# Nanobody mutations at the surface of a Streptomyces DUF4259 protein

The target was a DUF4259 domain-containing protein from Streptomyces.

Target sequence: MHEEIAERVWEAVGRWVEGRREESVQILATLSETQTPSMMYGVALGIATVAKAALTKMHGSHGHACFWGIRTADGSRPEDTVPPHHLFAARFIAAYLNDDTDTTLALYDAAYRSDDPDLWPACMHTLLAATGEAVIAATPGADR

Starting nanobody (numbered sequentially, like the target): EVQLVESGGGLVQAGGSLRLSCVASGIGSNIFWMAWYRQPPGNERDWVATITGNLPEYADSVKGRFTVSRDNAKNTLYLQMNSLEPEDTATYYCWDALKEIWGQGTLVTVSS

Predicted complex (target, then binder):
Amino acid sequence: MHEEIAERVWEAVGRWVEGRREESVQILATLSETQTPSMMYGVALGIATVAKAALTKMHGSHGHACFWGIRTADGSRPEDTVPPHHLFAARFIAAYLNDDTDTTLALYDAAYRSDDPDLWPACMHTLLAATGEAVIAATPGADR
Amino acid sequence: EVQLVESGGGLVQAGGSLRLSCVASGIGSNIFWMAWYRQPPGNERDWVATITGNLPEYADSVKGRFTVSRDNAKNTLYLQMNSLEPEDTATYYCWDALKEIWGQGTLVTVSS
């Protein structure tokens, strides 16, 4: 793992938490321009690591009581109308919370290989935004 | 086990307003990434709005008329629906994106 990439991930999340969303997104965009697709999977995992820490703090470690994502038997029906980048980000984080790295890789590959050239960038942006919001929500104090 | 229960549906005249609630209960039920969907009679479920933390997003058909919000103290998700139209008639469901669980739904009927 590249220490420089980890530091930029932390910085991107920090900018989001500070309300500097455009700066946060720009850090992610710069990584996308300078890193290979394989390295950008590492960026996605780095972002999910931050999300996991925040969501764990927010919900506590409930062992088997905390339930993260179930793939329904034919789970494409109502979920086909969910914005696909939201569905990606939620499922990526849920899989990461479950330590299911086969699923995180499969989700990433599907987004990256999509015929829609806008999907993968939207997926990465949504992952960052959701993570930043998770950190905000896990901070002691009142929601605004 | 986490459960979601919607309420607040009913019959309302076109142009009217209604507020739906979705209460989450159970261990680990803290709401964070929630959405509202609606299923018009005889049709598929359509996305209405999502709130991630305090970041809302809306379907084009409801922008400016509907507002999604949450109250952490009550562990409750809200949907404020204003300027209701007959095409808003549907069963409204809340959904937790990270747990992929649905509520049972609450019926909204908008009469002309």

All structures and effects on binding were computed, and none was measured.

## 1. G53Y

G53Y was predicted to be strongly deleterious. In the starting design, Gly53 of CDR2 only grazed target Glu133. The mutant could not be placed confidently on the target, so its contacts were unknown. Adding a large ring where there had been no side chain may have required an adjustment that this interface could not make.

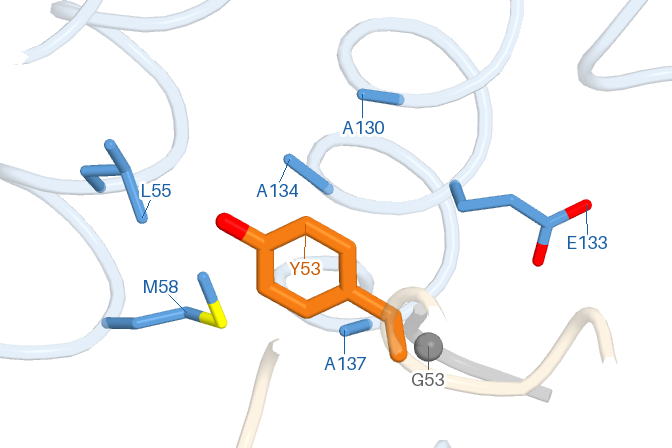
G53Y near target Leu55, Met58, Glu133 and Ala134, with the old side chain in gray, the new one in orange and target residues in blue. In every panel, a dashed line is a polar contact in that particular model; the text follows the consensus of the predictions, so the two can differ.

## 2. G53D

Predicted affinity fell sharply with G53D, and no reliable complex emerged. Aspartate would bring a negative charge close to target Glu133. Since uncharged tyrosine had also fared badly, however, the starting loop may simply have depended on the small size or flexibility of glycine.

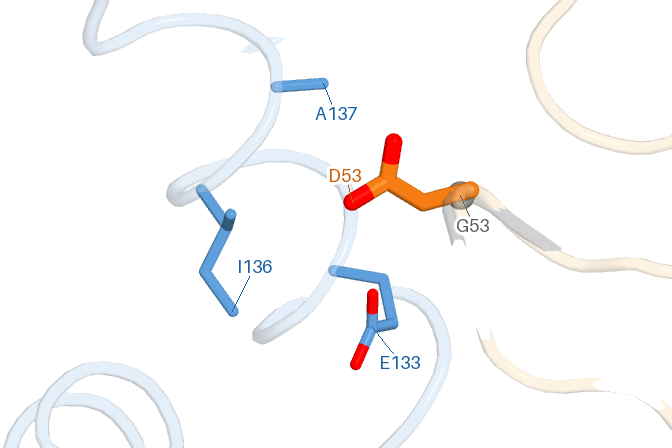
G53D beside target Glu133, Ile136 and Ala137.

## 3. I27K and W33H

The CDR1 pair I27K and W33H was predicted to be very harmful. Binder Ile27 had rested against target His62, and Trp33 had covered target Ala89, Ala90 and Ala130. Both replacements were more polar, and histidine would probably cover those alanines less well. The mutant's binding mode was uncertain, and neither mutation could be singled out.

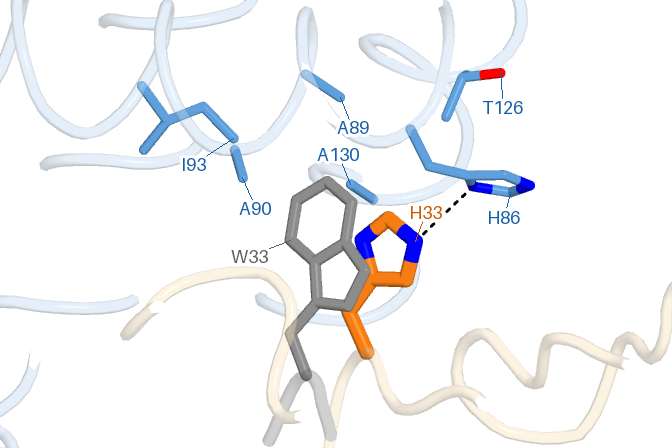
W33H among target His86, Ala89, Ala90 and Ala130.

## 4. F32Y and G53W

Combining F32Y with G53W greatly lowered predicted affinity. Phe32 of CDR1 had occupied a largely nonpolar site formed by target Leu55, Met58, Glu133, Ala134 and Ala137. Tyrosine might bury an unpaired hydroxyl there, while tryptophan added bulk at the already sensitive binder position 53. With no dependable model of the complex, either explanation remained possible.

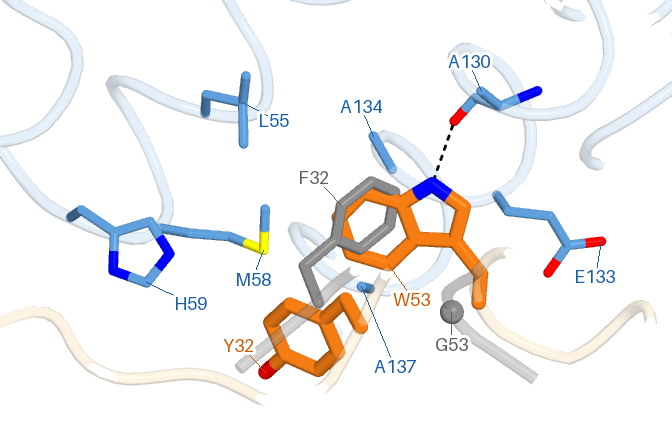
F32Y and G53W near target Leu55, Met58, Glu133 and Ala134.

## 5. G28T and L98I

G28T with L98I was predicted to be highly deleterious. Gly28 of CDR1 had lightly touched target His59 and His62. Leu98 of CDR3 had lain against target Leu55, Trp68, Ala90 and Ile93, with a backbone-to-backbone hydrogen bond to Gly69. Isoleucine branches nearer the backbone and might fit that pocket poorly, but losing the glycine could equally explain the result. No credible pose was available to distinguish them.

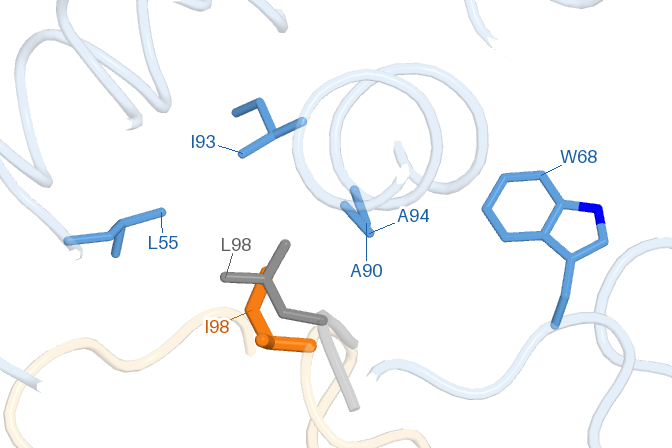
L98I among target Leu55, Trp68, Ala90 and Ile93.

## 6. N54H and E100V

Predicted affinity dropped steeply when N54H was paired with E100V. The backbone of Asn54 in CDR2 had hydrogen-bonded to target Glu133, and Glu100 in CDR3 had contacted target Gly69 and formed a salt bridge with Arg91. Valine could not keep that bridge, and histidine may have disturbed the CDR2 loop. The mutant's placement was unresolved, as was each mutation's share of the loss.

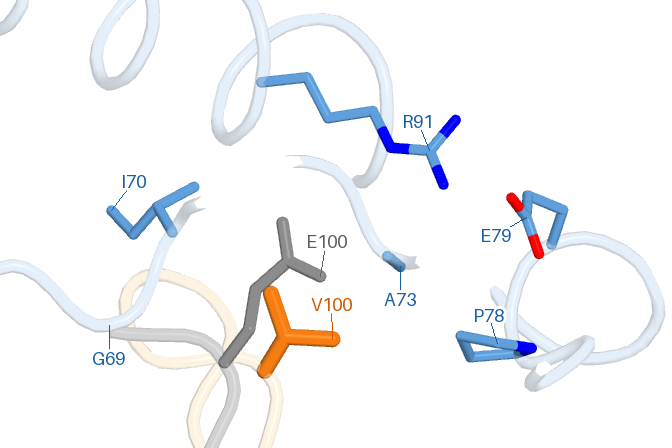
E100V near target Gly69, Ile70 and Arg91.

## 7. W33F and E100N

W33F with E100N was predicted to be beneficial, and this mutant replaced the starting design as the incumbent. Binder Phe33 retained target Ala89 and Ala90, exchanging Ala130 for His86. Binder Asn100 gave up the salt bridge to target Arg91 and only brushed Gly69 and Ile70, so that bridge was evidently dispensable.

Elsewhere, binder Thr50 gained a hydrogen bond to target His86, Trp47 reached target Val82, and Tyr37 moved from target Val82 to Pro78, while Ile27 lost target His62. The smaller ring may have let the nanobody settle more closely around His86, although the two mutations were not tested separately.

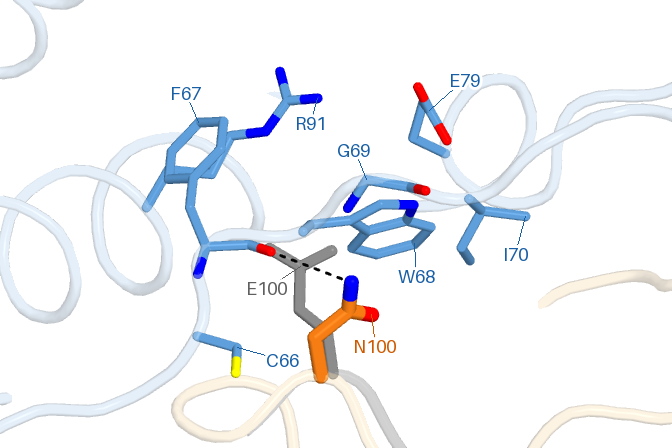
E100N near target Gly69, Ile70 and Arg91.

## 8. F33G and L98F

Relative to the new incumbent, F33G with L98F was predicted to be severely harmful, leaving no trustworthy pose. Glycine removed the ring that had covered target His86, Ala89 and Ala90. Phenylalanine enlarged binder residue 98, which had fitted against target Leu55, Ala90 and Ile93. A cavity at one site, crowding at the other, or both could have been responsible.

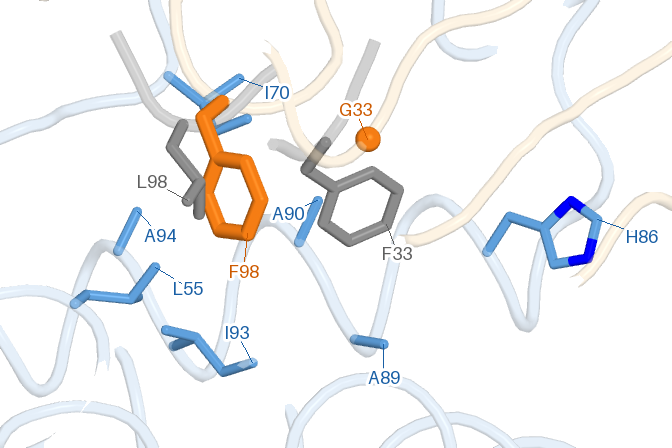
F33G and L98F near target Leu55, His86, Ala90 and Ile93.

## 9. N54P

N54P caused a large fall in predicted affinity, and the complex could not be modelled with confidence. Binder Asn54 had bonded to target Glu133 through its backbone. Proline lacks an amide hydrogen and restricts backbone angles, so it may have been incompatible with the loop shape that asparagine supported.

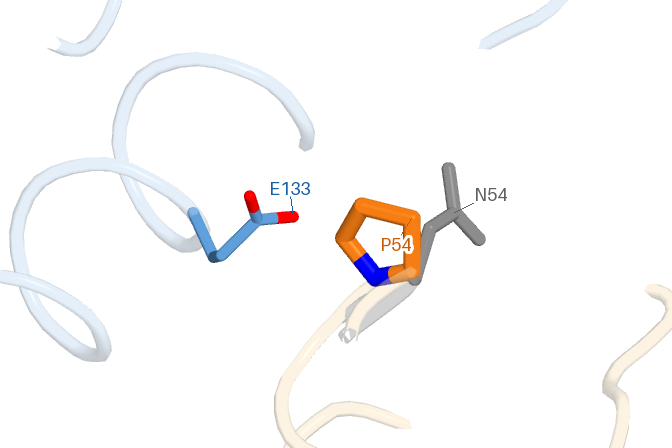
N54P beside target Glu133, with the mutant laid onto the earlier design's pose.

## 10. G53Y

Introduced into the incumbent carrying Phe33 and Asn100, G53Y was predicted to be neutral and was not retained. Whereas glycine had hardly reached target Glu133, binder Tyr53 lay against target Leu55, His59 and Ala134 and hydrogen-bonded to His59.

The pose also shifted. Binder Asn30 exchanged its hydrogen bond to the target Met58 backbone for one to the Phe67 backbone, and its packing moved from His59 to Phe67. Binder Phe32 left target Leu55 for His59. Gains and losses appeared to cancel, and the contrast with the first mutant showed that a mutation's effect could depend on the surrounding sequence.

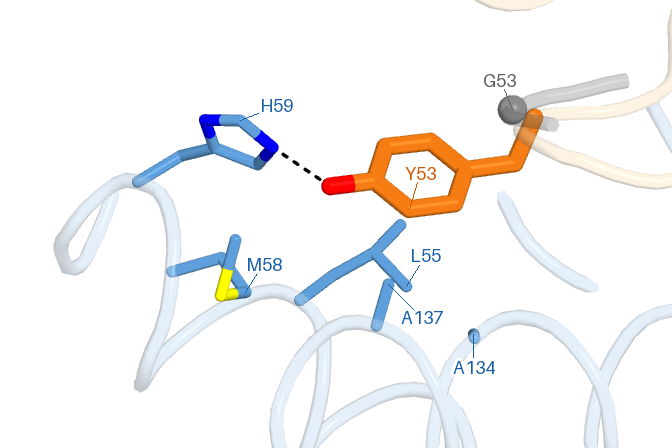
G53Y near target Leu55, His59 and Ala134, with the old binder laid onto the new pose.

## 11. F32M

F32M was predicted to be strongly deleterious and gave no convincing binding mode. Methionine preserved hydrophobicity but replaced the flat, rigid ring that had met target Leu55, Met58, Glu133, Ala134 and Ala137. Together with the earlier mutant containing F32Y, this suggested that the site favored the particular shape of phenylalanine.

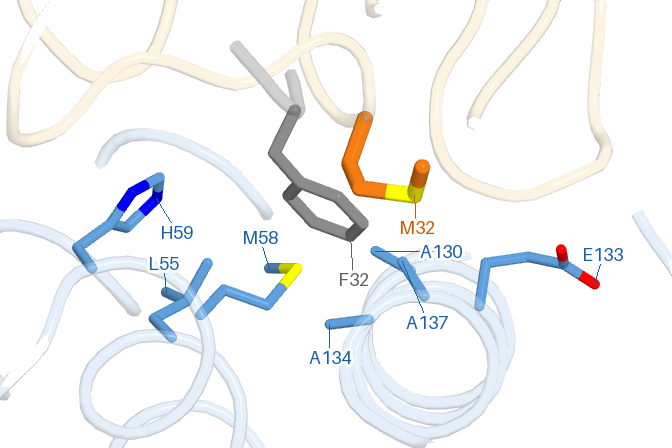
F32M among target Leu55, Met58, Glu133, Ala134 and Ala137.

## 12. N54L

With N54L, predicted affinity fell markedly and the nanobody's position became uncertain. Unlike proline, leucine could in principle keep the backbone hydrogen bond to target Glu133, so that contact alone did not explain the result. Asparagine readily adopts turn conformations that most residues disfavor, which might account for all the losses involving binder position 54.

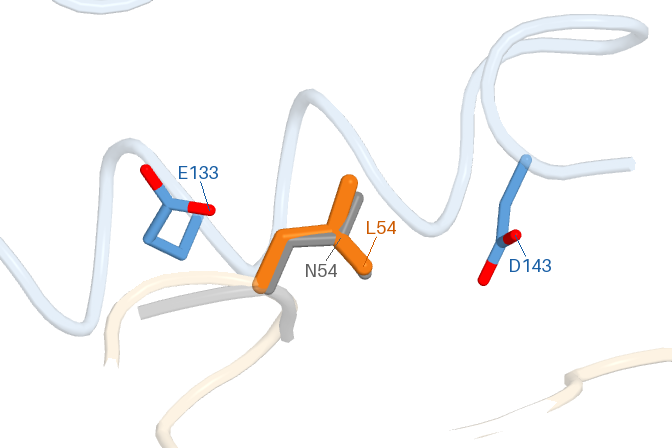
N54L near target Glu133 and Asp143.

## 13. G28L

On its own, G28L was predicted to be very harmful, with no well-defined complex. Binder Gly28 had only skimmed target His59, so lost contacts were an unlikely cause. As the mutant containing G28T had also fared poorly, CDR1 may have needed a flexible backbone or an absent side chain here.

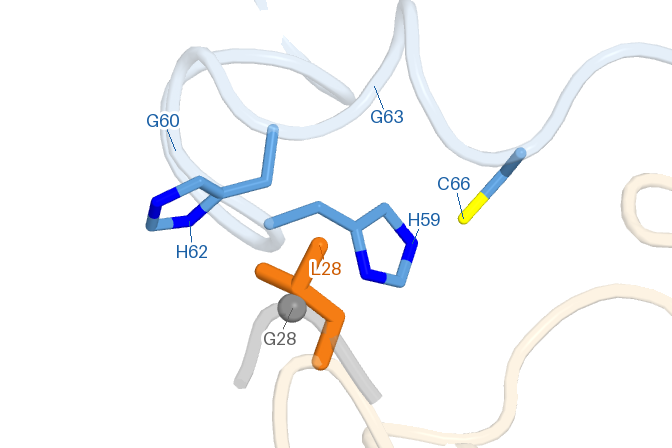
G28L near target His59, Gly60 and His62.

## 14. E57R

The charge reversal E57R reduced predicted affinity substantially. Glu57 of CDR2 had both leaned on target His86 and hydrogen-bonded to it. Arginine is longer and cannot accept a hydrogen bond through its side chain, so it probably suited this histidine poorly. The mutant's pose was too doubtful to confirm this.

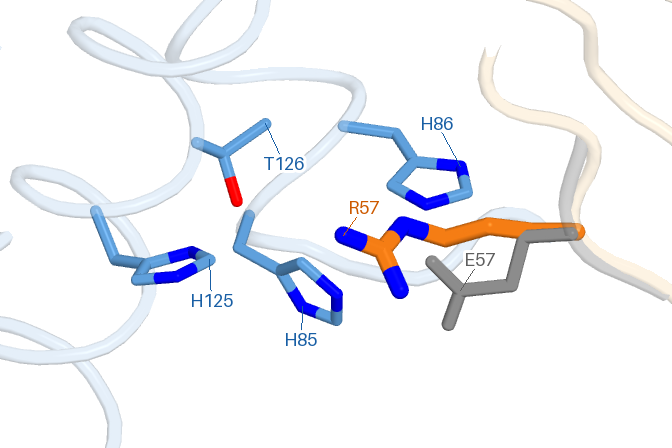
E57R near target His85 and His86, with the mutant laid onto the earlier design's pose.

## 15. N30I and T52L

Predicted affinity rose with N30I and T52L, and this mutant became the incumbent. In CDR1, Ile30 gave up the asparagine's hydrogen bond to the target Met58 backbone, but rested against Met58 as well as His59. In CDR2, Leu52 kept the threonine's contact with target Ala130 and extended to Glu133. Binder Tyr37 also regained target Val82. Added nonpolar packing plausibly outweighed the lost bond, though neither mutation could be credited alone.

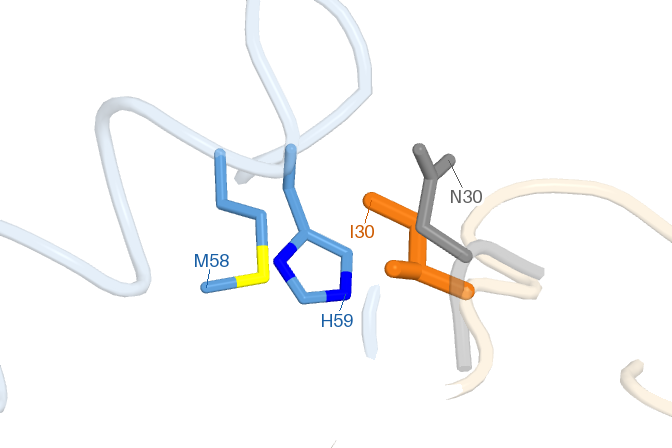
N30I beside target Met58 and His59.

## 16. A97L

A97L was predicted to be helpful and was carried forward in a new incumbent. Ala97 of CDR3 had scarcely touched target Ala90, whereas leucine packed against both Ala90 and His86, probably filling space that alanine had left empty. Binder Trp47 gained contact with target Thr81, and Trp95 with target Pro78 and Val82, while Tyr37 lost Val82.

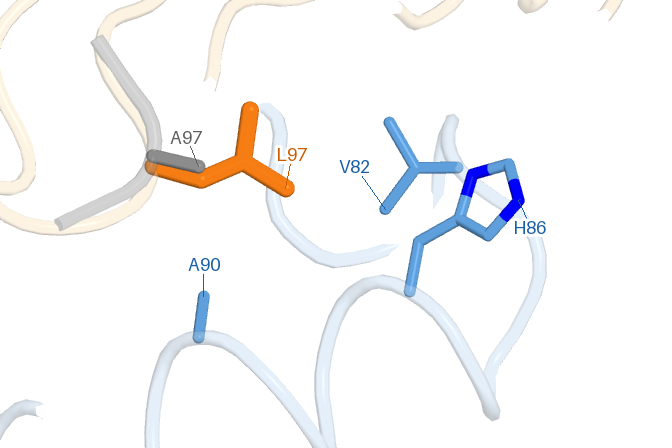
A97L near target Val82, His86 and Ala90.

## 17. F33I

F33I was predicted to be harmless but offered no gain, so the incumbent stood. Binder Ile33 kept target Ala90 and lost His86 and Ala89. Binder Phe32 gained target Ala130 and Leu98 gained target Ala94, whereas Leu52 lost target Ala129 and Glu133, and Asn72 lost its hydrogen bond to target Asp143. An aromatic ring thus appeared unnecessary at position 33 in this background.

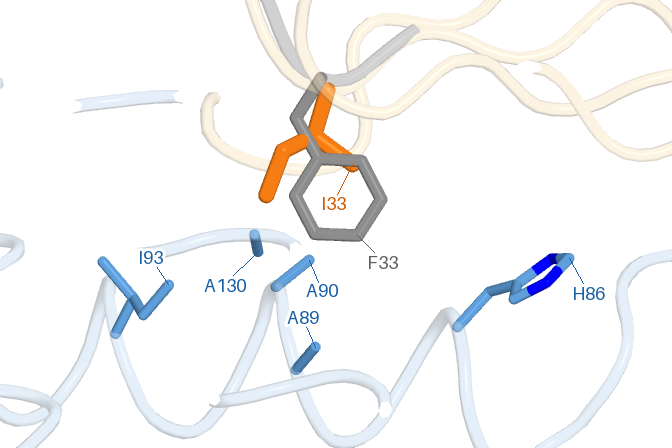
F33I among target His86, Ala89 and Ala90.

## Best design and the target's preferences

The best design was the incumbent from mutant 16, carrying N30I, W33F, T52L, A97L and E100N. Its interface was modelled confidently, and its predicted binding was far better than that of the starting nanobody.

Final sequence: EVQLVESGGGLVQAGGSLRLSCVASGIGSIIFFMAWYRQPPGNERDWVATILGNLPEYADSVKGRFTVSRDNAKNTLYLQMNSLEPEDTATYYCWDLLKNIWGQGTLVTVSS

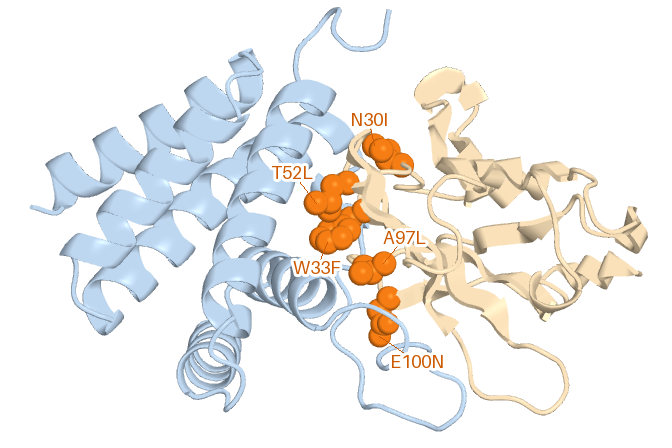
The whole final complex, with the target in pale blue, the binder in pale orange and side chains that differ from the start as orange spheres.

The predictions favored well-fitted hydrophobic side chains against the target's helices. Binder Phe32 occupied the site between target Leu55, Met58 and Ala134, and Leu98 the pocket lined by target Leu55, Trp68, Ala90 and Ile93. Phenylalanine or isoleucine at binder position 33 and leucine at 97 suited the surface around target Ala90. Binder Ile30 and Leu52, favored as a pair, covered target Met58 and His59 and the Ala129 to Glu133 stretch, respectively.

Target His86 was served by hydrogen bonds from binder Thr50 and Glu57, while binder Tyr37, Trp47, Trp95 and Trp102 lined the target loop from Ser76 to Pro83. A salt bridge from binder position 100 was not needed.

The predictions argued against replacing binder Gly28, Phe32 or Asn54, or reversing the charge of Glu57. Leu98 was also best left alone, although it was changed only in double mutants. Gly53 remained the safer choice, since a side chain there was at best neutral.